# A nanobody against the sulfur carrier protein ThiS

We began with a 126-residue nanobody that set all three of its binding loops against ThiS, a sulfur carrier protein from Bacillales. Everything I say about structure and binding came from computer prediction, with no laboratory measurement behind it.

Target: MNLIINSDEVLVDDAVSTVADLLSYFELDQKVAIVELNRVILEKSKHADARLANGDVVEIVHFVGGG

Starting design: EVQLLESGGGLVQAGDSLRLSCAASGRTVTIIYVGWFRQAPGKEREFVAAIMRVLGITYYADSVKGRFTISRDNAKNTVYLQMNSLKPEDTAIYYCAAALGPHKRDVPNPNFYKYWGQGTQVTVSS

Predicted structure:
Amino acid sequence: MNLIINSDEVLVDDAVSTVADLLSYFELDQKVAIVELNRVILEKSKHADARLANGDVVEIVHFVGGG
Amino acid sequence: EVQLLESGGGLVQAGDSLRLSCAASGRTVTIIYVGWFRQAPGKEREFVAAIMRVLGITYYADSVKGRFTISRDNAKNTVYLQMNSLKPEDTAIYYCAAALGPHKRDVPNPNFYKYWGQGTQVTVSS
């Protein structure tokens, strides 16, 4: 699956199907402040249900060294 | 389908700095991590540093923390290793390596990395 993540194109494993899967793939489950999928901010409770498609645009804000 | 080319190695004196470059070509969108490893004569290949290409998250061996900085320029498909305060113990062939995704995430493990460059020699004299 091809995604655009923080403005960079990346090919991720096809086993990644949801936003929650994507965060786990990058080991960010506990480090993420904000996820925006196709310009829509997603609440954490919706990450497991938000499905990804080829060409989706994802913006991830993550904690680095506490913030 | 990914090719890596290191450059920037050389002969320097203790206390000097060098910057290594790793230029990636081919299917670079498949790269998740770029790492630097080094191998001194008679020693095993050792992890130096790595960076996640998309998110910029960095990893360092304890022996280089505070002296080395890894960075990326994704527009150029290039990763840099800035090596400051070089010591004779840093003398090695430095290899760039690319990992295409987390299977069992073990960033310091050379078996995590699928593609490898030819290496560039760094020699630090006292």

I number each chain sequentially, without an antibody scheme. In CDR1, the binder's V29 lay against target E9 and shared a backbone hydrogen bond with L11. In CDR2, M52 and L55 met target F26, V54 met D8 and V10, I57 met H62, and R53 hydrogen-bonded to the backbone of E9. Framework residue N74 hydrogen-bonded to target D8. In CDR3, P102 rested on target Y25 and R105 formed a salt bridge with E27.

A script chose the changes, all in the binder. Each variant was built on and compared with the best so far, which I call the working design.

## CDR1 and CDR3, near target L11 and Y25

We start with T30V and G101Y. T30 had grazed target L11, and G101 had no lasting contact. With both installed, the binder was predicted to be inferior. V30 still grazed L11, while Y101 reached target D13 and Y25. The added contact does not explain the decline, though losing glycine's flexibility may have strained CDR3.

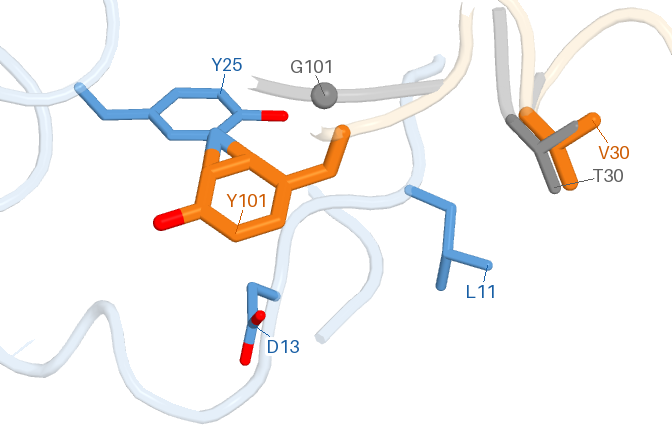
T30V and G101Y near target L11, D13 and Y25, with old side chains gray, new ones orange and target residues blue. Here and below, any dashes link polar atoms that lie close in one sampled model; only those that persist from model to model count as bonds in the text.

## CDR2, facing target F26 and L28

Next came L55S, replacing a leucine that lay against target F26 and L28. Computationally, it compared very unfavorably with the working design. The model could not place the binder reliably, probably because small, polar serine left those hydrophobic residues uncovered.

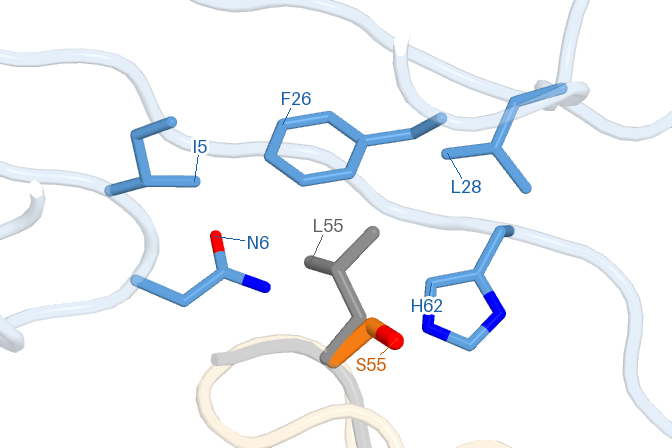
L55S laid onto the earlier pose, near target F26, L28 and H62.

L55Q put a longer, polar side chain in place of the same leucine. This change severely compromised predicted affinity. No dependable pose emerged, suggesting that restoring length was not enough when the tip was an amide.

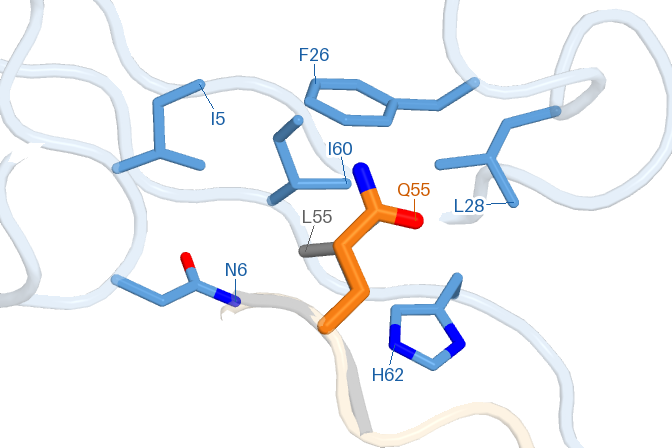
L55Q laid onto the earlier pose, near target F26, L28 and I60.

L55K offered F26 and L28 a lysine instead. In the model, this was a strongly affinity-reducing change. The binder's position was again uncertain, and burying a charge among nonpolar groups was the likely cost.

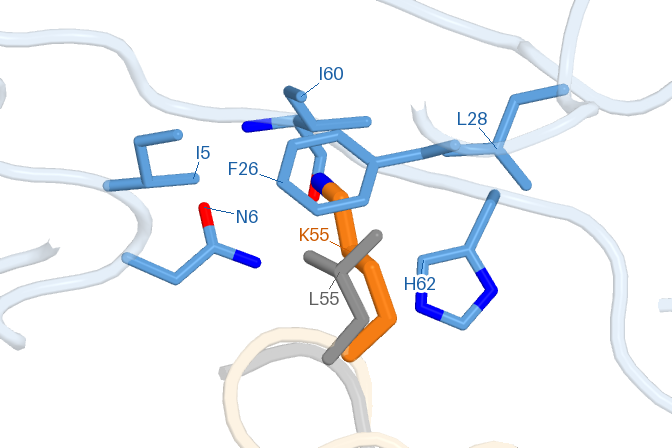
L55K laid onto the earlier pose, near target I5, F26 and L28.

Then came M52G with R53T. M52 had leaned on target F26, and R53 had bonded to the E9 backbone. The prediction was that this binder would hold the target far less avidly. It had no trustworthy pose. Shortening both side chains plausibly removed two supports, though I cannot apportion the loss.

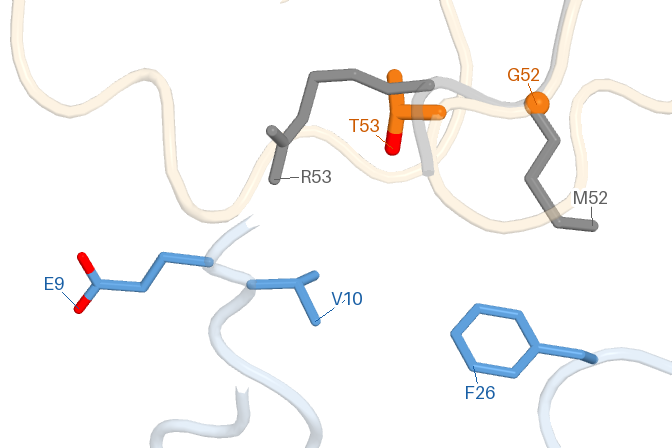
M52G and R53T laid onto the earlier pose, near target E9, V10 and F26.

V29I and L55Y altered the valine beside target E9 and L11 and the leucine against F26 and L28. With these installed, the binder was expected to prove far inferior. The model settled on no convincing arrangement. Tyrosine's hydroxyl may have suited the nonpolar patch poorly, but I29 could also have contributed.

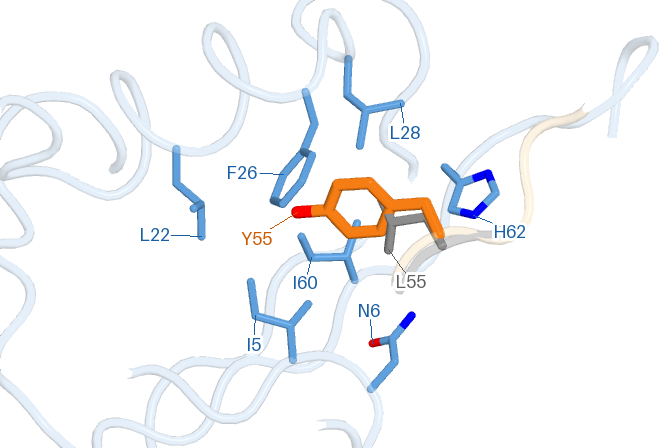
L55Y laid onto the earlier pose, near target F26, L28 and I60.

L55F and I57M replaced that leucine and the isoleucine touching target H62. Computationally, the pair compared favorably with the working design, and it was carried forward. F55 spread across target I5, F26, L28, I60 and H62, while M57 lay against L28. In CDR3, H103 and the backbone of K104 gained hydrogen bonds to target E27. A flat, nonpolar ring probably filled the patch more fully, although this variant did not separate the two changes.

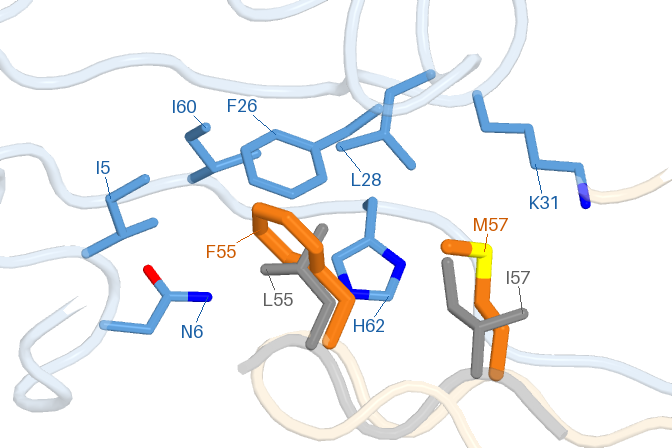
L55F and I57M among target I5, F26, L28, I60 and H62.

G56H gave a side chain to a glycine with no persistent target contact. The change compromised predicted affinity. H56 only brushed target H62 and V64, and both new hydrogen bonds to E27 disappeared. Perhaps the loop needed glycine's backbone freedom to seat the binder.

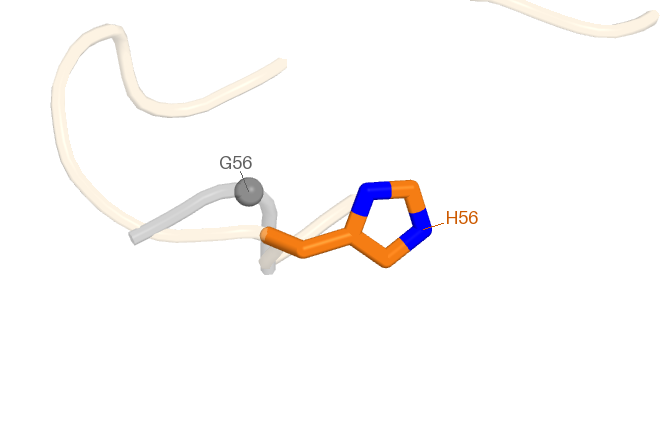
G56H, with no target residue close enough to be drawn.

F55M exchanged the ring spanning target I5, F26, L28, I60 and H62 for a flexible chain. It was modelled as a strongly affinity-reducing change. M55 kept L28, I60 and H62 but lost I5 and F26, although binder V54 picked up F26. Since both leucine and phenylalanine had reached F26, shape seemed to matter alongside hydrophobicity.

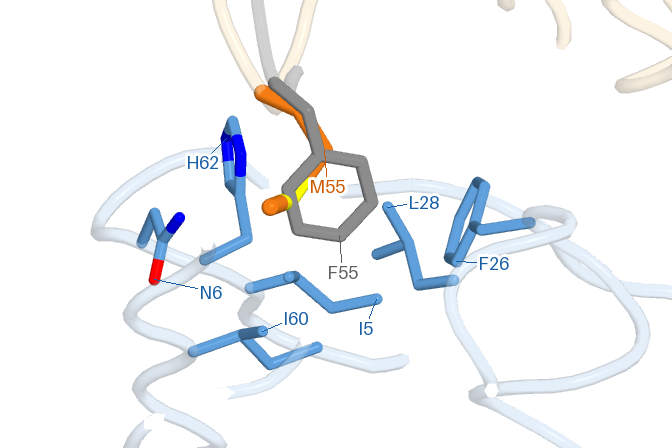
F55M near target I5, F26, L28, I60 and H62.

F55W and H103W replaced that same ring and the histidine bonded to target E27. With them, the binder was expected to bind much less avidly. No reliable pose was found. Tryptophan may have been too bulky at either site.

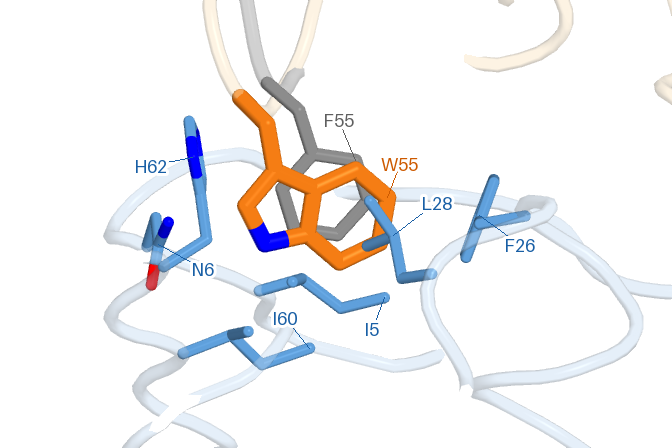
F55W near target I5, F26, L28 and H62.

## The target's E9–L11 strand and the region around E27

V29Y enlarged the valine that touched target E9 and shared a backbone bond with L11. With it installed, the binder was predicted to be superior, and this became the working design. Y29 kept both interactions and also lay against L11. The broad ring likely covered more of the strand without disturbing the backbone pairing.

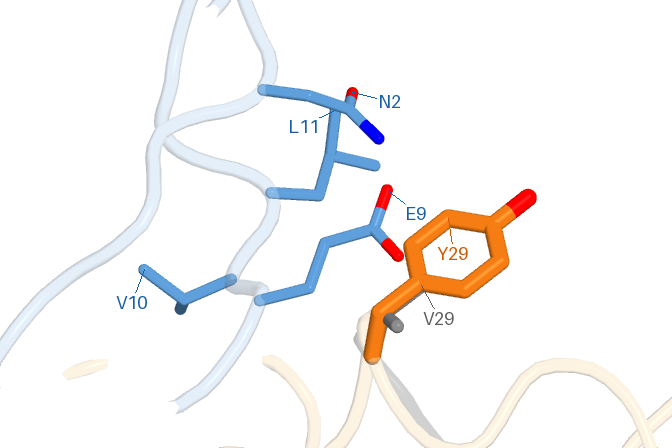
V29Y beside target N2, E9, V10 and L11.

Y29L and T30V changed that tyrosine and its neighbor, which now also rested on target L11. Computationally, this binder compared unfavorably with the working design. L29 touched E9, V10 and L11 and kept the backbone bond, and V30 still met L11. The contacts offer no clear explanation, and either the ring or threonine's hydroxyl may have been missed.

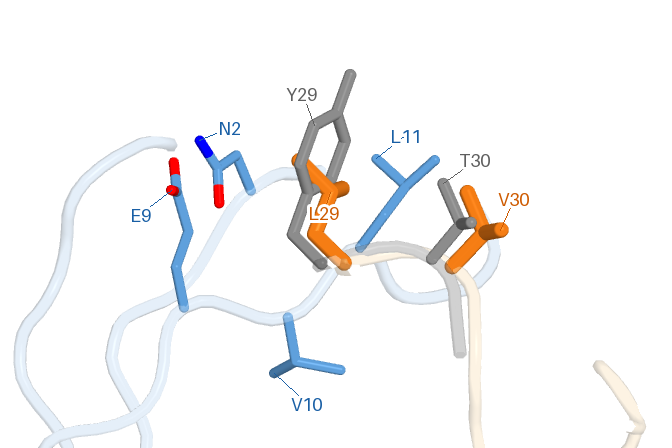
Y29L and T30V beside target E9, V10 and L11.

In CDR3, P102Y and H103N replaced the proline on target Y25 and the histidine bonded to E27. Together they sharply compromised predicted affinity. Y102 reached Y25, F26 and E27, but N103 made no lasting contact. Binder K104 traded its backbone bond to E27 for a salt bridge, and binder I32 lost its contact with F26. I suspect the loop shifted without proline's rigidity.

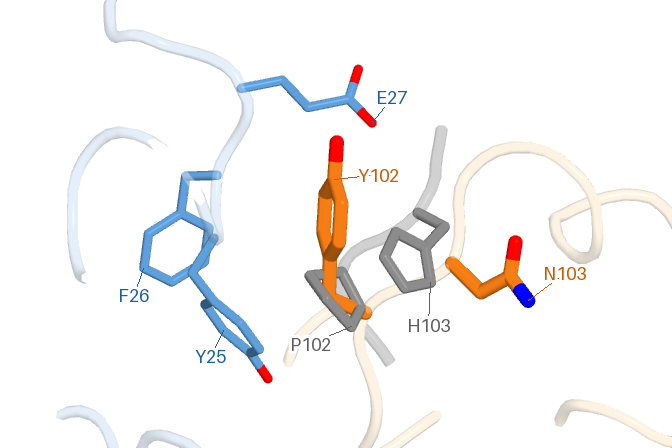
P102Y and H103N near target Y25, F26 and E27.

Y29P and P102W replaced the tyrosine over target E9 and L11 and the proline on Y25. In the computed complex, this pair was strongly affinity-reducing. P29 kept E9 and the backbone bond but no longer covered L11, while W102 met Y25 and F26. K104 lost its backbone bond to E27, as it had with Y102, again hinting that proline shaped CDR3.

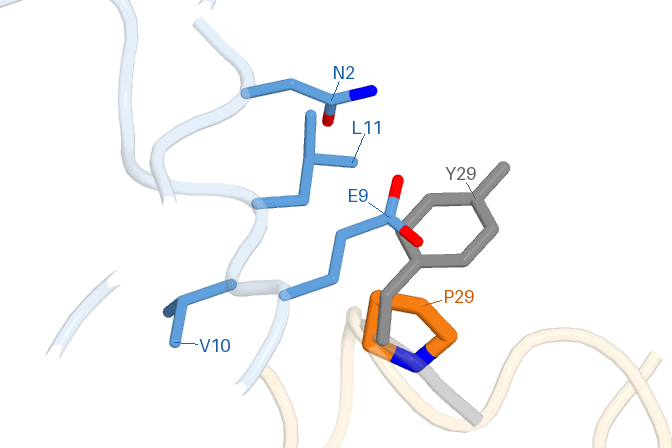
Y29P beside target E9, V10 and L11.

Y29T and F55Y altered the ring on the strand and the ring in the patch around target F26. The model suggested far less avid binding. It gave no credible pose, echoing the earlier variant with Y55. A buried hydroxyl was a plausible cause, but both variants also changed position 29.

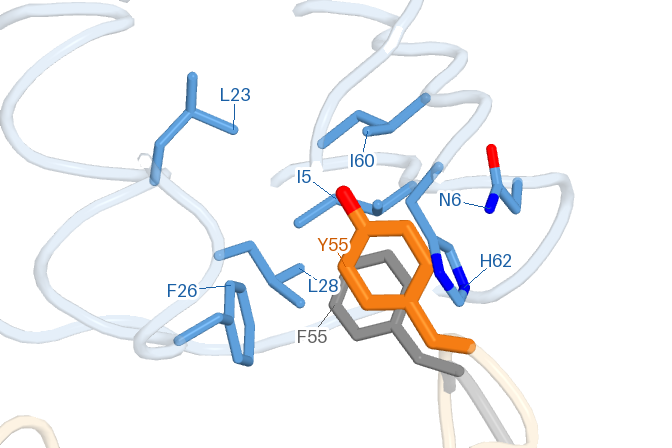
F55Y near target I5, F26, L28 and I60.

K104Y replaced a lysine whose backbone bonded to target E27 and whose positive charge lay near target K31. With it installed, the binder was predicted to be inferior. Y104 rested against E27 without that hydrogen bond. Removing the repulsion apparently did not repay the lost polar interaction.

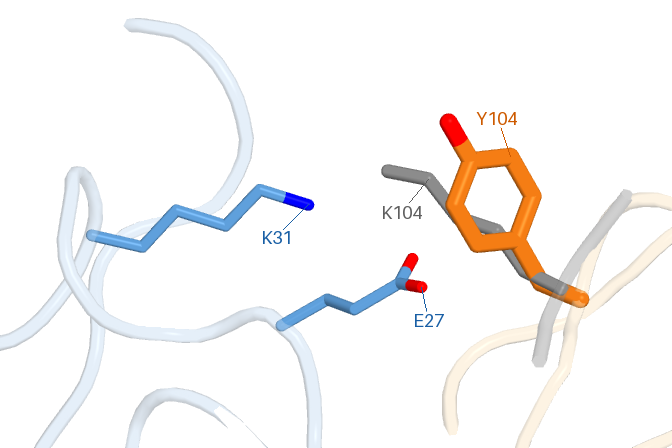
K104Y near target E27 and K31.

## CDR2 and its neighbors, from target D8 to L28

T30F and V54F enlarged the threonine on target L11 and the valine now against I5 and V10. Computationally, this binder compared very unfavorably with the working design. Its placement was uncertain, perhaps because one or both rings crowded the strand.

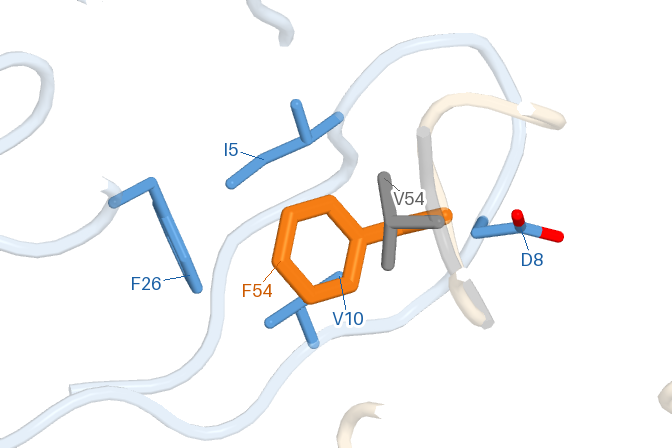
V54F near target I5, D8, V10 and F26.

R53H shortened the arginine bonded to the backbone of target E9. This change severely compromised predicted affinity. H53 merely skimmed D8 and E9, and binder N74 no longer nestled against D8, although binder R72 gained a salt bridge there. Histidine, like threonine earlier, probably lacked arginine's reach and its charge for this acidic stretch.

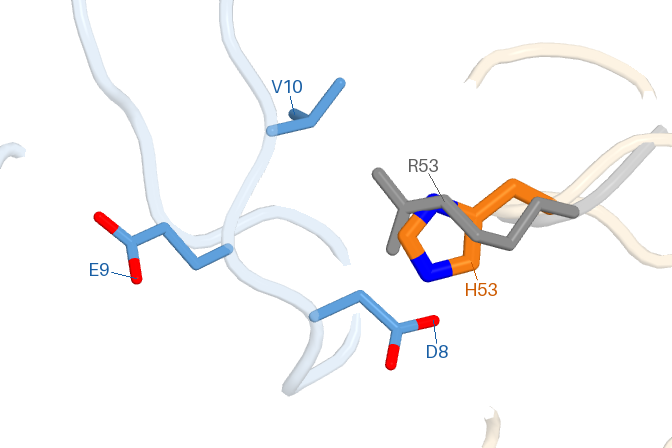
R53H beside target D8, E9 and V10.

M57I and Y59A restored isoleucine in place of the methionine on target L28 and trimmed a tyrosine with no lasting target contact. The pair was predicted to be affinity-enhancing and was carried forward. I57 only grazed L28, A59 made no steady contact, and binder K104 no longer sat close to target K31. Relief of that repulsion may have helped, but the contacts do not settle why.

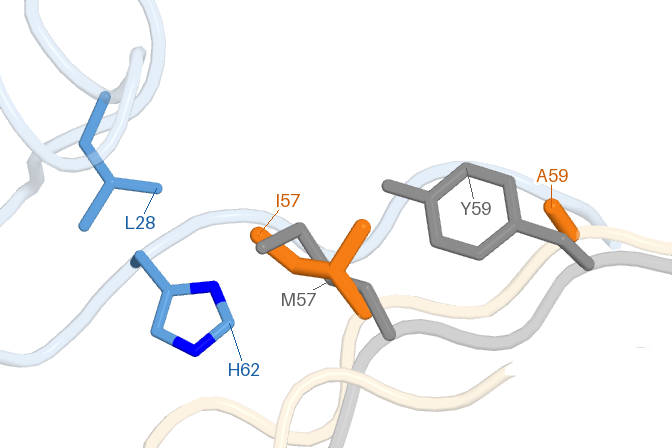
M57I and Y59A near target L28 and H62.

## The whole interface

That variant was the best overall, predicted to bind far better than the start and with a confidently modelled interface. It carried V29Y, L55F and Y59A. Because position 57 had returned to isoleucine, I57M was not needed for the overall gain.

Final design: EVQLLESGGGLVQAGDSLRLSCAASGRTYTIIYVGWFRQAPGKEREFVAAIMRVFGITAYADSVKGRFTISRDNAKNTVYLQMNSLKPEDTAIYYCAAALGPHKRDVPNPNFYKYWGQGTQVTVSS

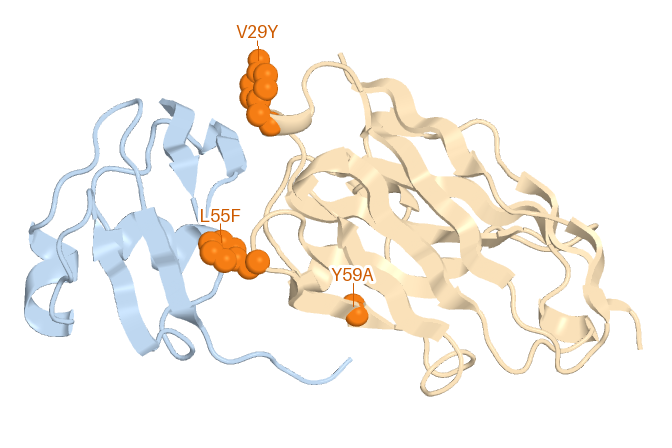
The final complex, with the target pale blue, the binder pale orange and side chains that differ from the start as orange spheres.

So what did this target want? Above all, the predictions favored phenylalanine at binder position 55, against target I5, F26, L28, I60 and H62, with I32 and M52 also covering F26. Polar, charged or flexible replacements at 55 fared badly, as did variants containing tyrosine or tryptophan there.

Along the target's strand, they favored an aromatic Y29 with its backbone paired to L11, compact T30 and V54, and a long, positive R53 reaching the E9 backbone, with N74 bonded to D8. In CDR3, they favored P102 on Y25, and H103 and the K104 backbone hydrogen-bonded to E27.

They argued against replacing G56, and against bulky rings in CDR3 that added contact at the expense of those hydrogen bonds.